# Substitutions in a minibinder against a bacterial DUF1573 domain-containing protein

Target sequence: MESLNLIFKEVKYLDKVSNINGINLGELSNGSKHQLVFTVENKGLESLYITGIKAGCSSCTTIRTVLPDRLVVGNSTKVGKILHVGEVFDIVADFVPNFNKGKVVKNITVSYNMLTLVENADKFTDKTIIDTKSKSLILQFNAEIV

Starting binder, 67 residues: SAAFLRRLLGVTNQEELQAGSRLLARNFYRQAKRGKISRAQAEKFLRQIYELAGLDYSEFPFDELDQ

Here is the predicted structure of the unmutated complex.
Amino acid sequence: MESLNLIFKEVKYLDKVSNINGINLGELSNGSKHQLVFTVENKGLESLYITGIKAGCSSCTTIRTVLPDRLVVGNSTKVGKILHVGEVFDIVADFVPNFNKGKVVKNITVSYNMLTLVENADKFTDKTIIDTKSKSLILQFNAEIV
Amino acid sequence: SAAFLRRLLGVTNQEELQAGSRLLARNFYRQAKRGKISRAQAEKFLRQIYELAGLDYSEFPFDELDQ
Repeated sequence: MESLNLIFKEVKYLDKVSNINGINLGELSNGSKHQLVFTVENKGLESLYITGIKAGCSSCTTIRTVLPDRLVVGNSTKVGKILHVGEVFDIVADFVPNFNKGKVVKNITVSYNMLTLVENADKFTDKTIIDTKSKSLILQFNAEIV
Repeated sequence: SAAFLRRLLGVTNQEELQAGSRLLARNFYRQAKRGKISRAQAEKFLRQIYELAGLDYSEFPFDELDQ
């Protein structure tokens, strides 16, 4: 059972807002460019440590992660950002399909850990304040390539 | 270190550092109240967080959070 700590909040596409993870982009031509903006939120009771953000298909999807203090371009395993309860951030995805005709489903994975203080630790470090168990949130979209 | 704390919180100025550090310290204090860690251990790290952020530890809102 996964904890509902980091959740998909909404996605924006063509000036429309959807609260359904797995937005259908419709029929797309290869080579056309499509931009989605995903918003995620910490709906849990404790702060989170965001570690990674990866597009599953790096050849068709480029991402930018918009944080309050910085922009993280591309896939990353070293985001390293605390997300407090109620805080949100955006992931901008630029999708350019190049596939055989038919249905495609694409994912963006957000990896994070809970913020947990290690018992009897002497130093304030990432090893003493971050739980070792990794968790993930999967953001999805789909289309029909024509 | 203060540089580590700034990077962890993703902040660019002292006011944001102090605000984020208060929230971080409160998060660990709540964990102690829920019994996840001892109060003594939590207070040790609360003090370190406040010191790194340039905050006065005597101002930590124990009474408010103990309600």

The site on the target, a bacterial DUF1573 domain-containing protein, includes a largely nonpolar stretch from Leu115 to Ile129, a strand carrying Lys81 and Ile82, and loops bearing Glu46, Ser47 and His84. The binder meets it with its first three helices and their connecting loops.

All structures and outcomes here are computed predictions, untested by experiment. Each mutant is built on and compared with the reference, the best design so far.

## 1. Gln31 to Met and Phe45 to Ile

These substitutions, in binder helices 2 and 3, give a predicted gain and enter the reference. Met31 gives up a hydrogen bond to the target's Leu115 backbone, but keeps Thr116 and reaches Glu46. The smaller Ile45 retains target Leu117 and Phe124 while losing Ala121, Thr128 and Ile129. The thinner contacts do not readily explain the gain.

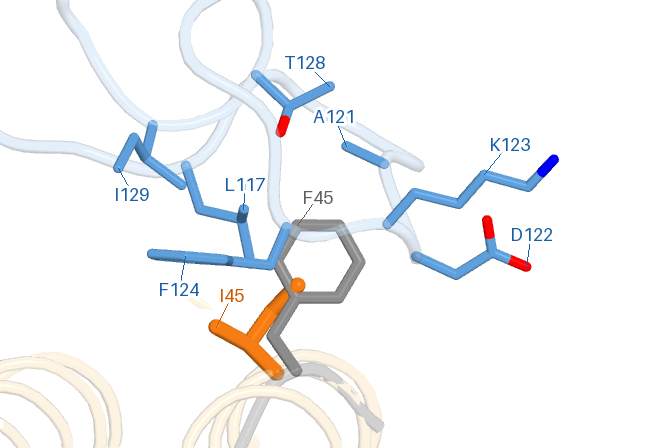
Phe45 to Ile near target Leu117, Phe124 and Ile129, with the old side chain gray, the new one orange and target residues blue. Throughout, dashed lines are the polar contacts of just the one model drawn; the text goes by what most predictions agree on, which may be fewer bonds.

## 2. Ala3 to Asp, Gln41 to Lys, Ile45 to Phe and Leu65 to Asp

This mutant is predicted to bind far worse and is discarded. It cannot be placed reliably on the target. Ala3 and Leu65, in helices 1 and 4, had no stable target contact, while Gln41 and Ile45 in helix 3 lay against target Leu117. The starting design accommodates Phe45, so the new charges are plausible culprits.

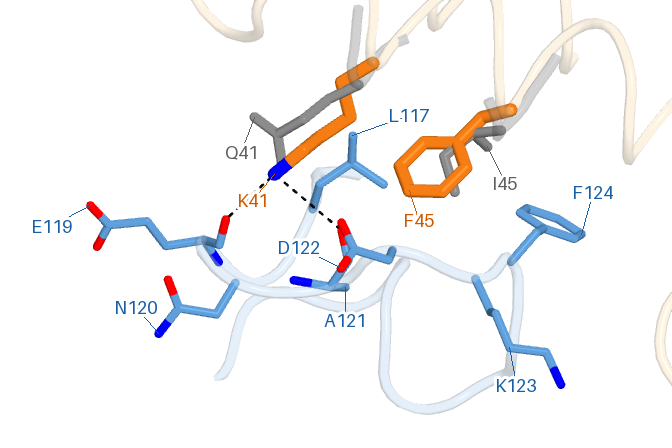
Ile45 to Phe and Gln41 to Lys beside the target segment from Leu117 to Phe124.

## 3. Gly20 to Ser and Gln41 to Leu

The pair comes out ahead in the prediction and is carried forward. In helix 2, Gly20 only grazed target His84, whereas Ser20 hydrogen-bonds to it through both backbone and side chain. In helix 3, Leu41 replaces hydrogen bonds to the target's Val118 and Ala121 backbone with nonpolar contact at Ala121, while keeping Leu117. Either improved match could account for the gain.

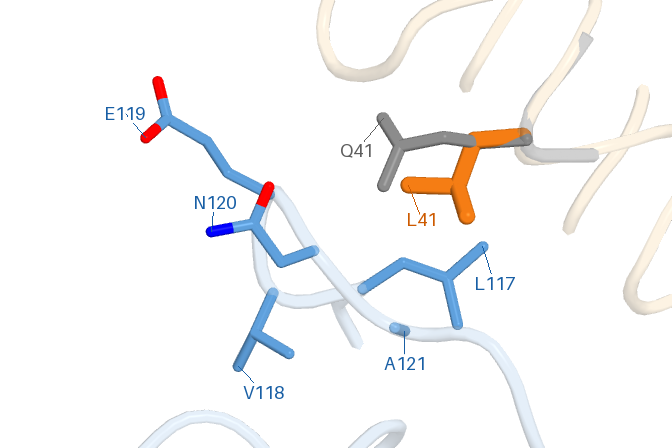
Gln41 to Leu beside target Leu117, Val118 and Ala121.

## 4. Leu9 to Asp and Gly10 to Val

A large predicted loss follows these substitutions at the end of helix 1, and the reference stands. The model finds no dependable binding arrangement. Leu9 had rested on target Ile82 and bonded through its backbone to Lys81. Aspartate suits that nonpolar neighbour poorly, and valine may restrict the loop at Gly10.

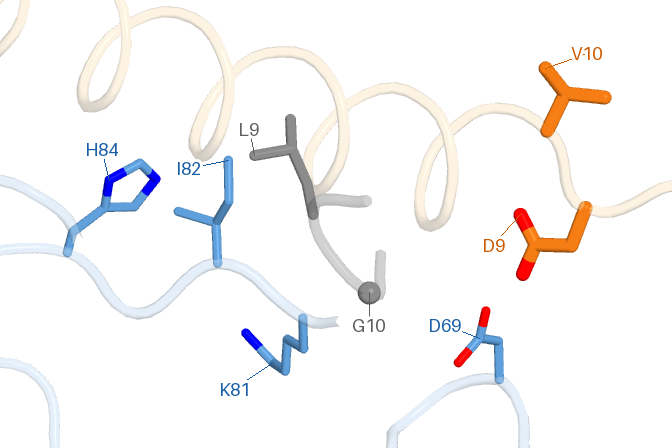
Leu9 to Asp and Gly10 to Val, overlaid on the reference pose near target Asp69, Lys81 and Ile82.

## 5. Val11 to Lys and Leu41 to Phe

Together these are predicted to be harmless but no improvement, and neither is kept. Lys11, in the first loop, forms a salt bridge with target Glu87, and Phe41 extends the helix 3 contact to target Val118 and Glu119. Meanwhile binder Leu5 leaves target Phe124 and binder Asn27 leaves target Ser47, so the changes may cancel.

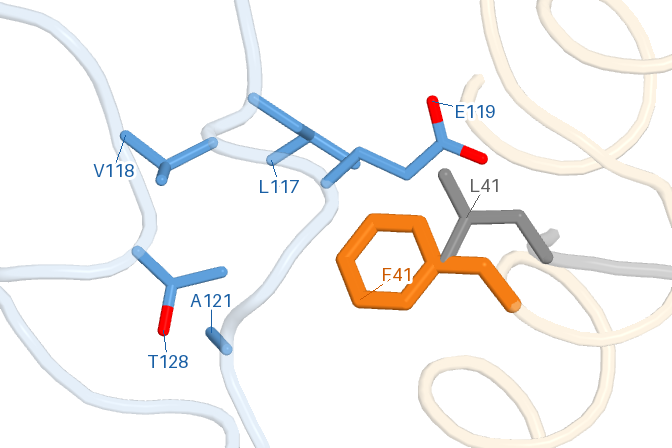
Leu41 to Phe beside target Leu117, Val118, Glu119 and Ala121.

## 6. Leu23 to Tyr and Ile45 to Asn

The mutant is predicted to bind worse and is set aside. Tyr23 in helix 2 meets target His84 as leucine did. Asn45 in helix 3 loses target Lys123 and puts a polar amide against Leu117 and Phe124, a likely mismatch. Binder Leu24 also loses contact with target Phe124.

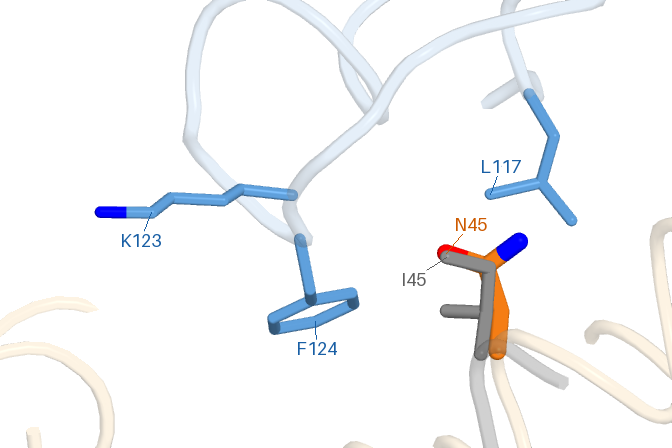
Ile45 to Asn near target Leu117, Lys123 and Phe124.

## 7. Asn27 to Asp and Ala42 to Val

This pair falls far behind in the prediction and is dropped. Asn27 in helix 2 had touched target Glu46 and hydrogen-bonded to the Ser47 backbone. Asp27 bonds to the Ser47 side chain instead and brings negative charge near Glu46, which may repel it. Val42 in helix 3 makes fuller contact with target Leu117 than alanine did.

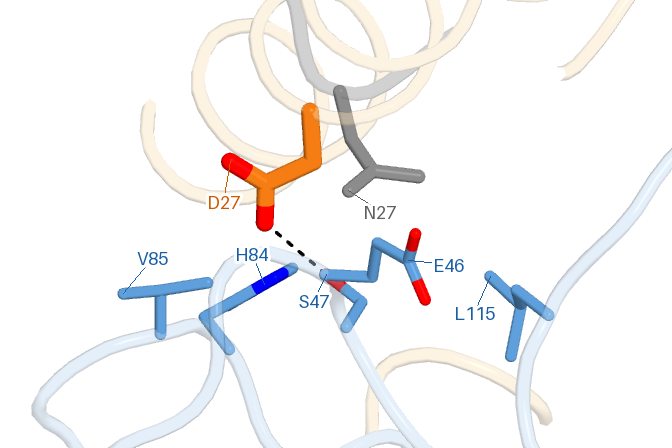
Asn27 to Asp near target Glu46 and Ser47.

## 8. Leu9 to Phe and Phe28 to Leu

The result is a predicted loss, leaving the reference unchanged. Phe9 in helix 1 preserves the contacts with target Lys81 and Ile82. In helix 2, however, Phe28 had lain against target Leu117 and Ile129, while Leu28 only skims Thr116 and Leu117. An underfilled nonpolar patch is the likelier cause.

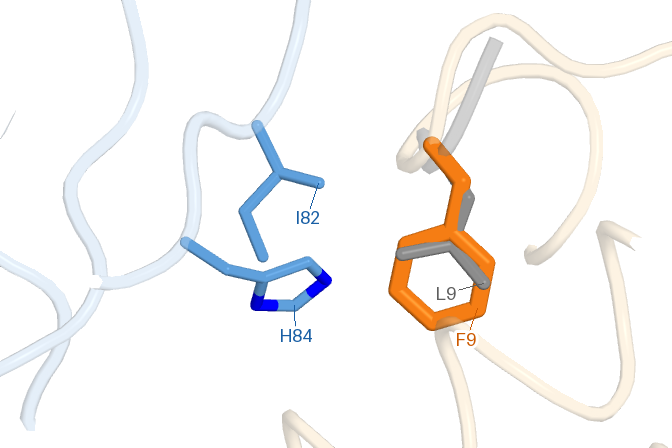
Leu9 to Phe beside target Ile82 and His84.

## 9. Arg7 to Ser, Gly10 to Ala, Phe28 to Gln and Leu41 to Met

The combination is predicted to be very harmful and is not retained. Its position on the target is uncertain. Ser7 removes a helix 1 charge close to the like-charged target Arg70, Ala10 may stiffen the loop, and Met41 keeps its helix 3 position nonpolar. Suspicion falls mainly on polar Gln28, replacing the ring that covered target Leu117 and Ile129.

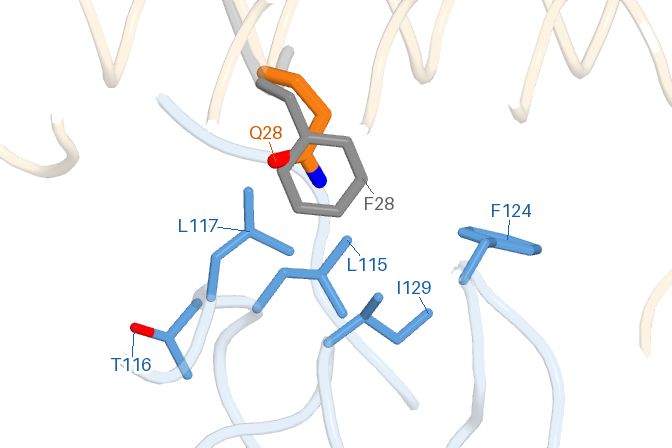
Phe28 to Gln, overlaid on the reference pose near target Leu117, Phe124 and Ile129.

## 10. Phe4 to Tyr and Gly10 to Gln

These substitutions come out behind in the prediction and are not adopted. Tyr4 in helix 1 adds hydrogen bonds to target Asp126, and Gln10 in the loop bonds to the target's Gly80 backbone. Yet the backbone bonds from binder Leu8 to target Ile82 and from binder Leu9 to target Lys81 disappear. Attachment to this strand may matter more than the added bonds.

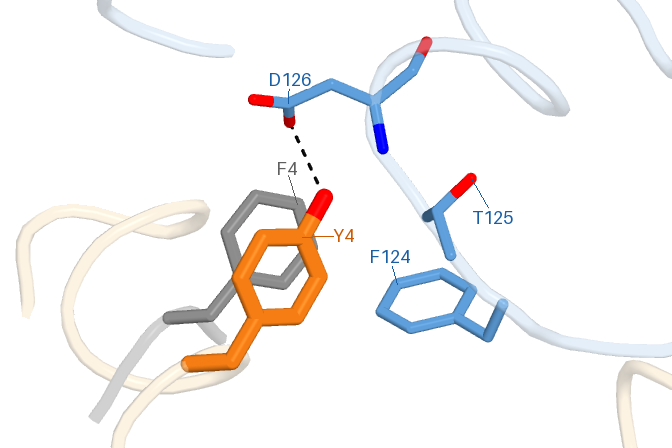
Phe4 to Tyr beside target Phe124, Thr125 and Asp126.

## 11. Asn27 to Arg and Lys44 to Phe

Predicted binding is much worse, so the reference stays. No trustworthy complex emerges. Arginine may be too long for the helix 2 position where Asn27 met target Ser47, while Phe44 in helix 3 removes a positive charge beside target Asp122. Their effects cannot be separated.

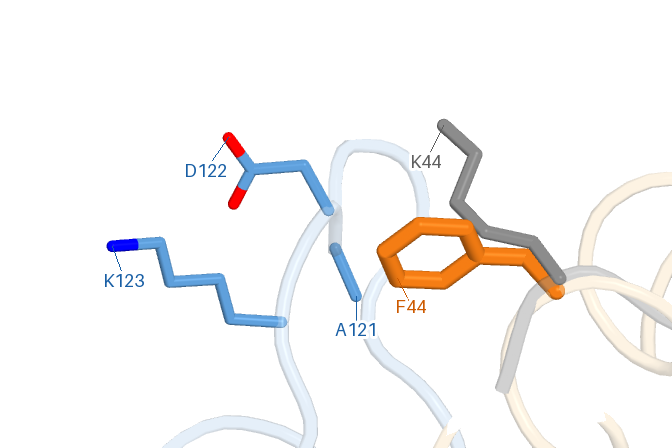
Lys44 to Phe, overlaid on the reference pose near target Ala121, Asp122 and Lys123.

## 12. Phe4 to Asn and Leu5 to Ile

These helix 1 substitutions bring a large predicted loss and are discarded. Both original residues touched target Phe124, and the mutant has no well-defined placement. Shrinking one side chain while branching its neighbour close to the backbone may leave that ring poorly covered.

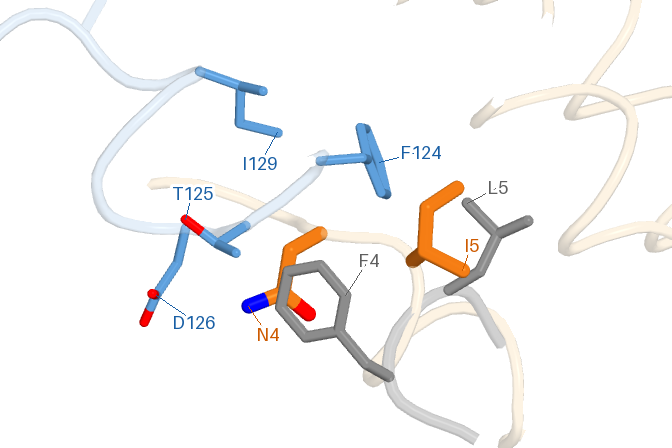
Phe4 to Asn and Leu5 to Ile, overlaid on the reference pose near target Phe124, Thr125 and Asp126.

## 13. Asn27 to Asp and Lys44 to Arg

This mutant is predicted to bind far worse and is not kept. Its docking is unreliable. Arg44 preserves the helix 3 charge beside target Asp122, a conservative change. Asp27 is shared with mutant 7, which strengthens the inference that an acid near target Glu46 is unfavorable.

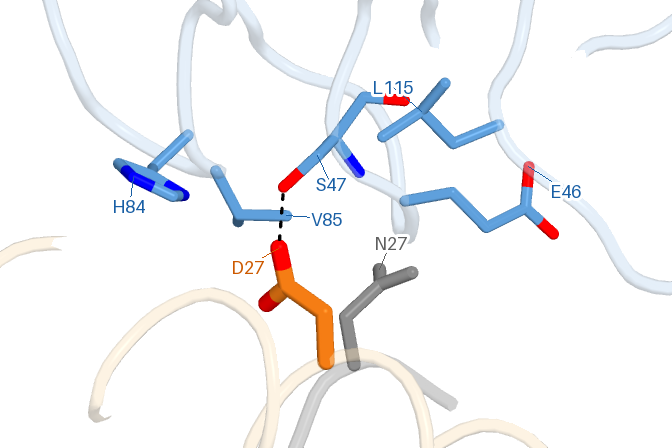
Asn27 to Asp near target Glu46, Ser47 and His84.

## 14. Ala19 to Arg, Lys36 to Arg, Ile37 to Ser and Phe62 to Tyr

The set is predicted to be helpful and joins the reference. In the loop after helix 2, Arg36 keeps the salt bridge to target Glu46 and adds a hydrogen bond to the Leu115 backbone, while Ser37 still touches Leu117. Positions 19 and 62, in helices 2 and 4, make no lasting target contact before or after. Arginine's ability to bond in several directions offers a plausible, unisolated explanation.

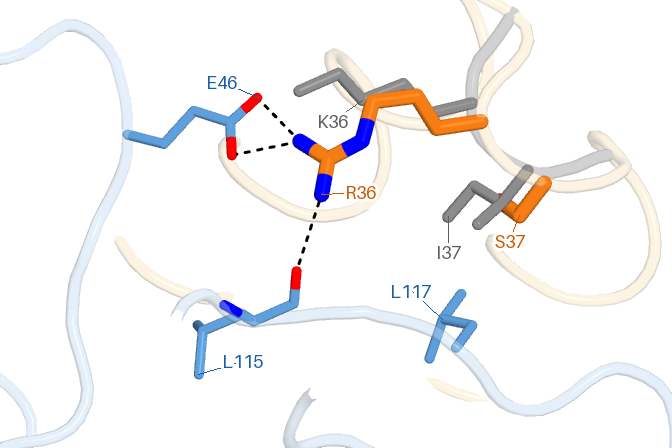
Lys36 to Arg and Ile37 to Ser near target Glu46, Leu115 and Leu117.

## 15. Leu8 to Val and Leu9 to Ala

The prediction puts this helix 1 pair far behind, and the reference holds. The mutant finds no convincing position on the target. Leu8 had touched target Tyr49, Ile82 and Phe124, and Leu9 also rested on Ile82. Shortening both probably removes too much nonpolar contact.

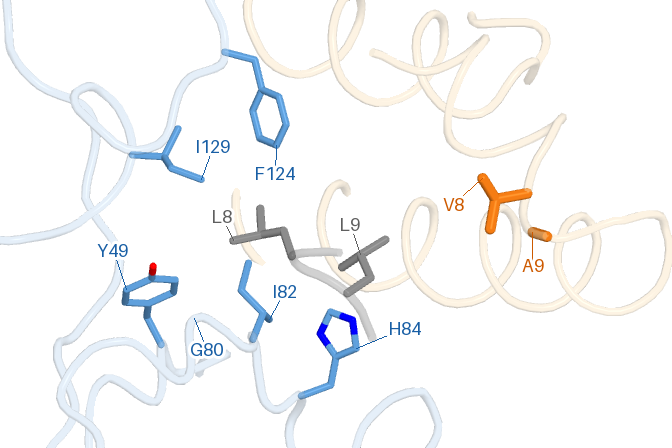
Leu8 to Val and Leu9 to Ala, overlaid on the reference pose near target Tyr49, Ile82 and Phe124.

## 16. Phe4 to Arg and Leu8 to Ile

This helix 1 pair yields a predicted gain and becomes the reference. Arg4 retains only target Thr125. Ile8 leaves Tyr49 but keeps Ile82 and Phe124 and reaches Thr125 and Asp126, apparently assuming part of Phe4's role. The backbone bond with target Ile82 passes from binder position 8 to Leu9, and the repulsive pairing of binder Arg7 with target Arg70 disappears. This rearrangement may explain the gain.

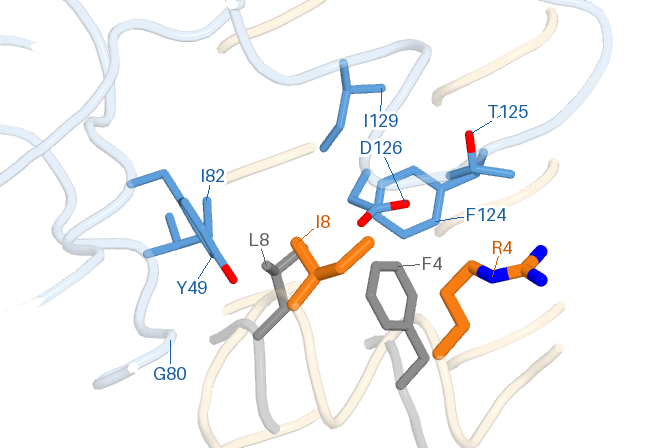
Leu8 to Ile and Phe4 to Arg near target Ile82, Phe124, Thr125 and Asp126.

## What the predictions favor

The best design is mutant 16, which accumulates the substitutions of mutants 1, 3, 14 and 16. It has a confidently modelled interface and is predicted to bind far better than the starting binder.

Final sequence: SAARLRRILGVTNQEELQRSSRLLARNFYRMAKRGRSSRALAEKILRQIYELAGLDYSEFPYDELDQ

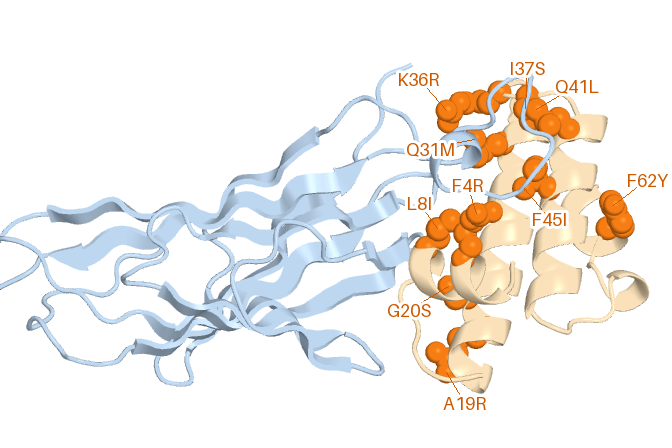
The whole final complex, with the target pale blue, the binder pale orange and side chains that differ from the start as orange spheres.

Because substitutions always came in groups, preferences at single positions remain inferences. The predictions favor substantial nonpolar side chains over target Ile82, Leu117, Phe124 and Ile129, supplied by binder Leu5, Ile8, Leu9, Leu24, Phe28, Leu41, Ile45 and Ile49, with Met31 against target Thr116. Position 4 can be arginine, at least alongside Ile8.

Around this core, they favor backbone hydrogen bonds from binder Leu9 and Gly10 to the target's Lys81–Ile82 strand, serine at binder position 20 for target His84, asparagine at 27 for target Ser47, and arginines at 34 and 36 for target Glu46.

They disfavor shortening binder positions 8 and 9 together, replacing Gly10, shrinking Phe28, placing polar side chains at 9, 28 or 45, and putting aspartate or arginine at 27.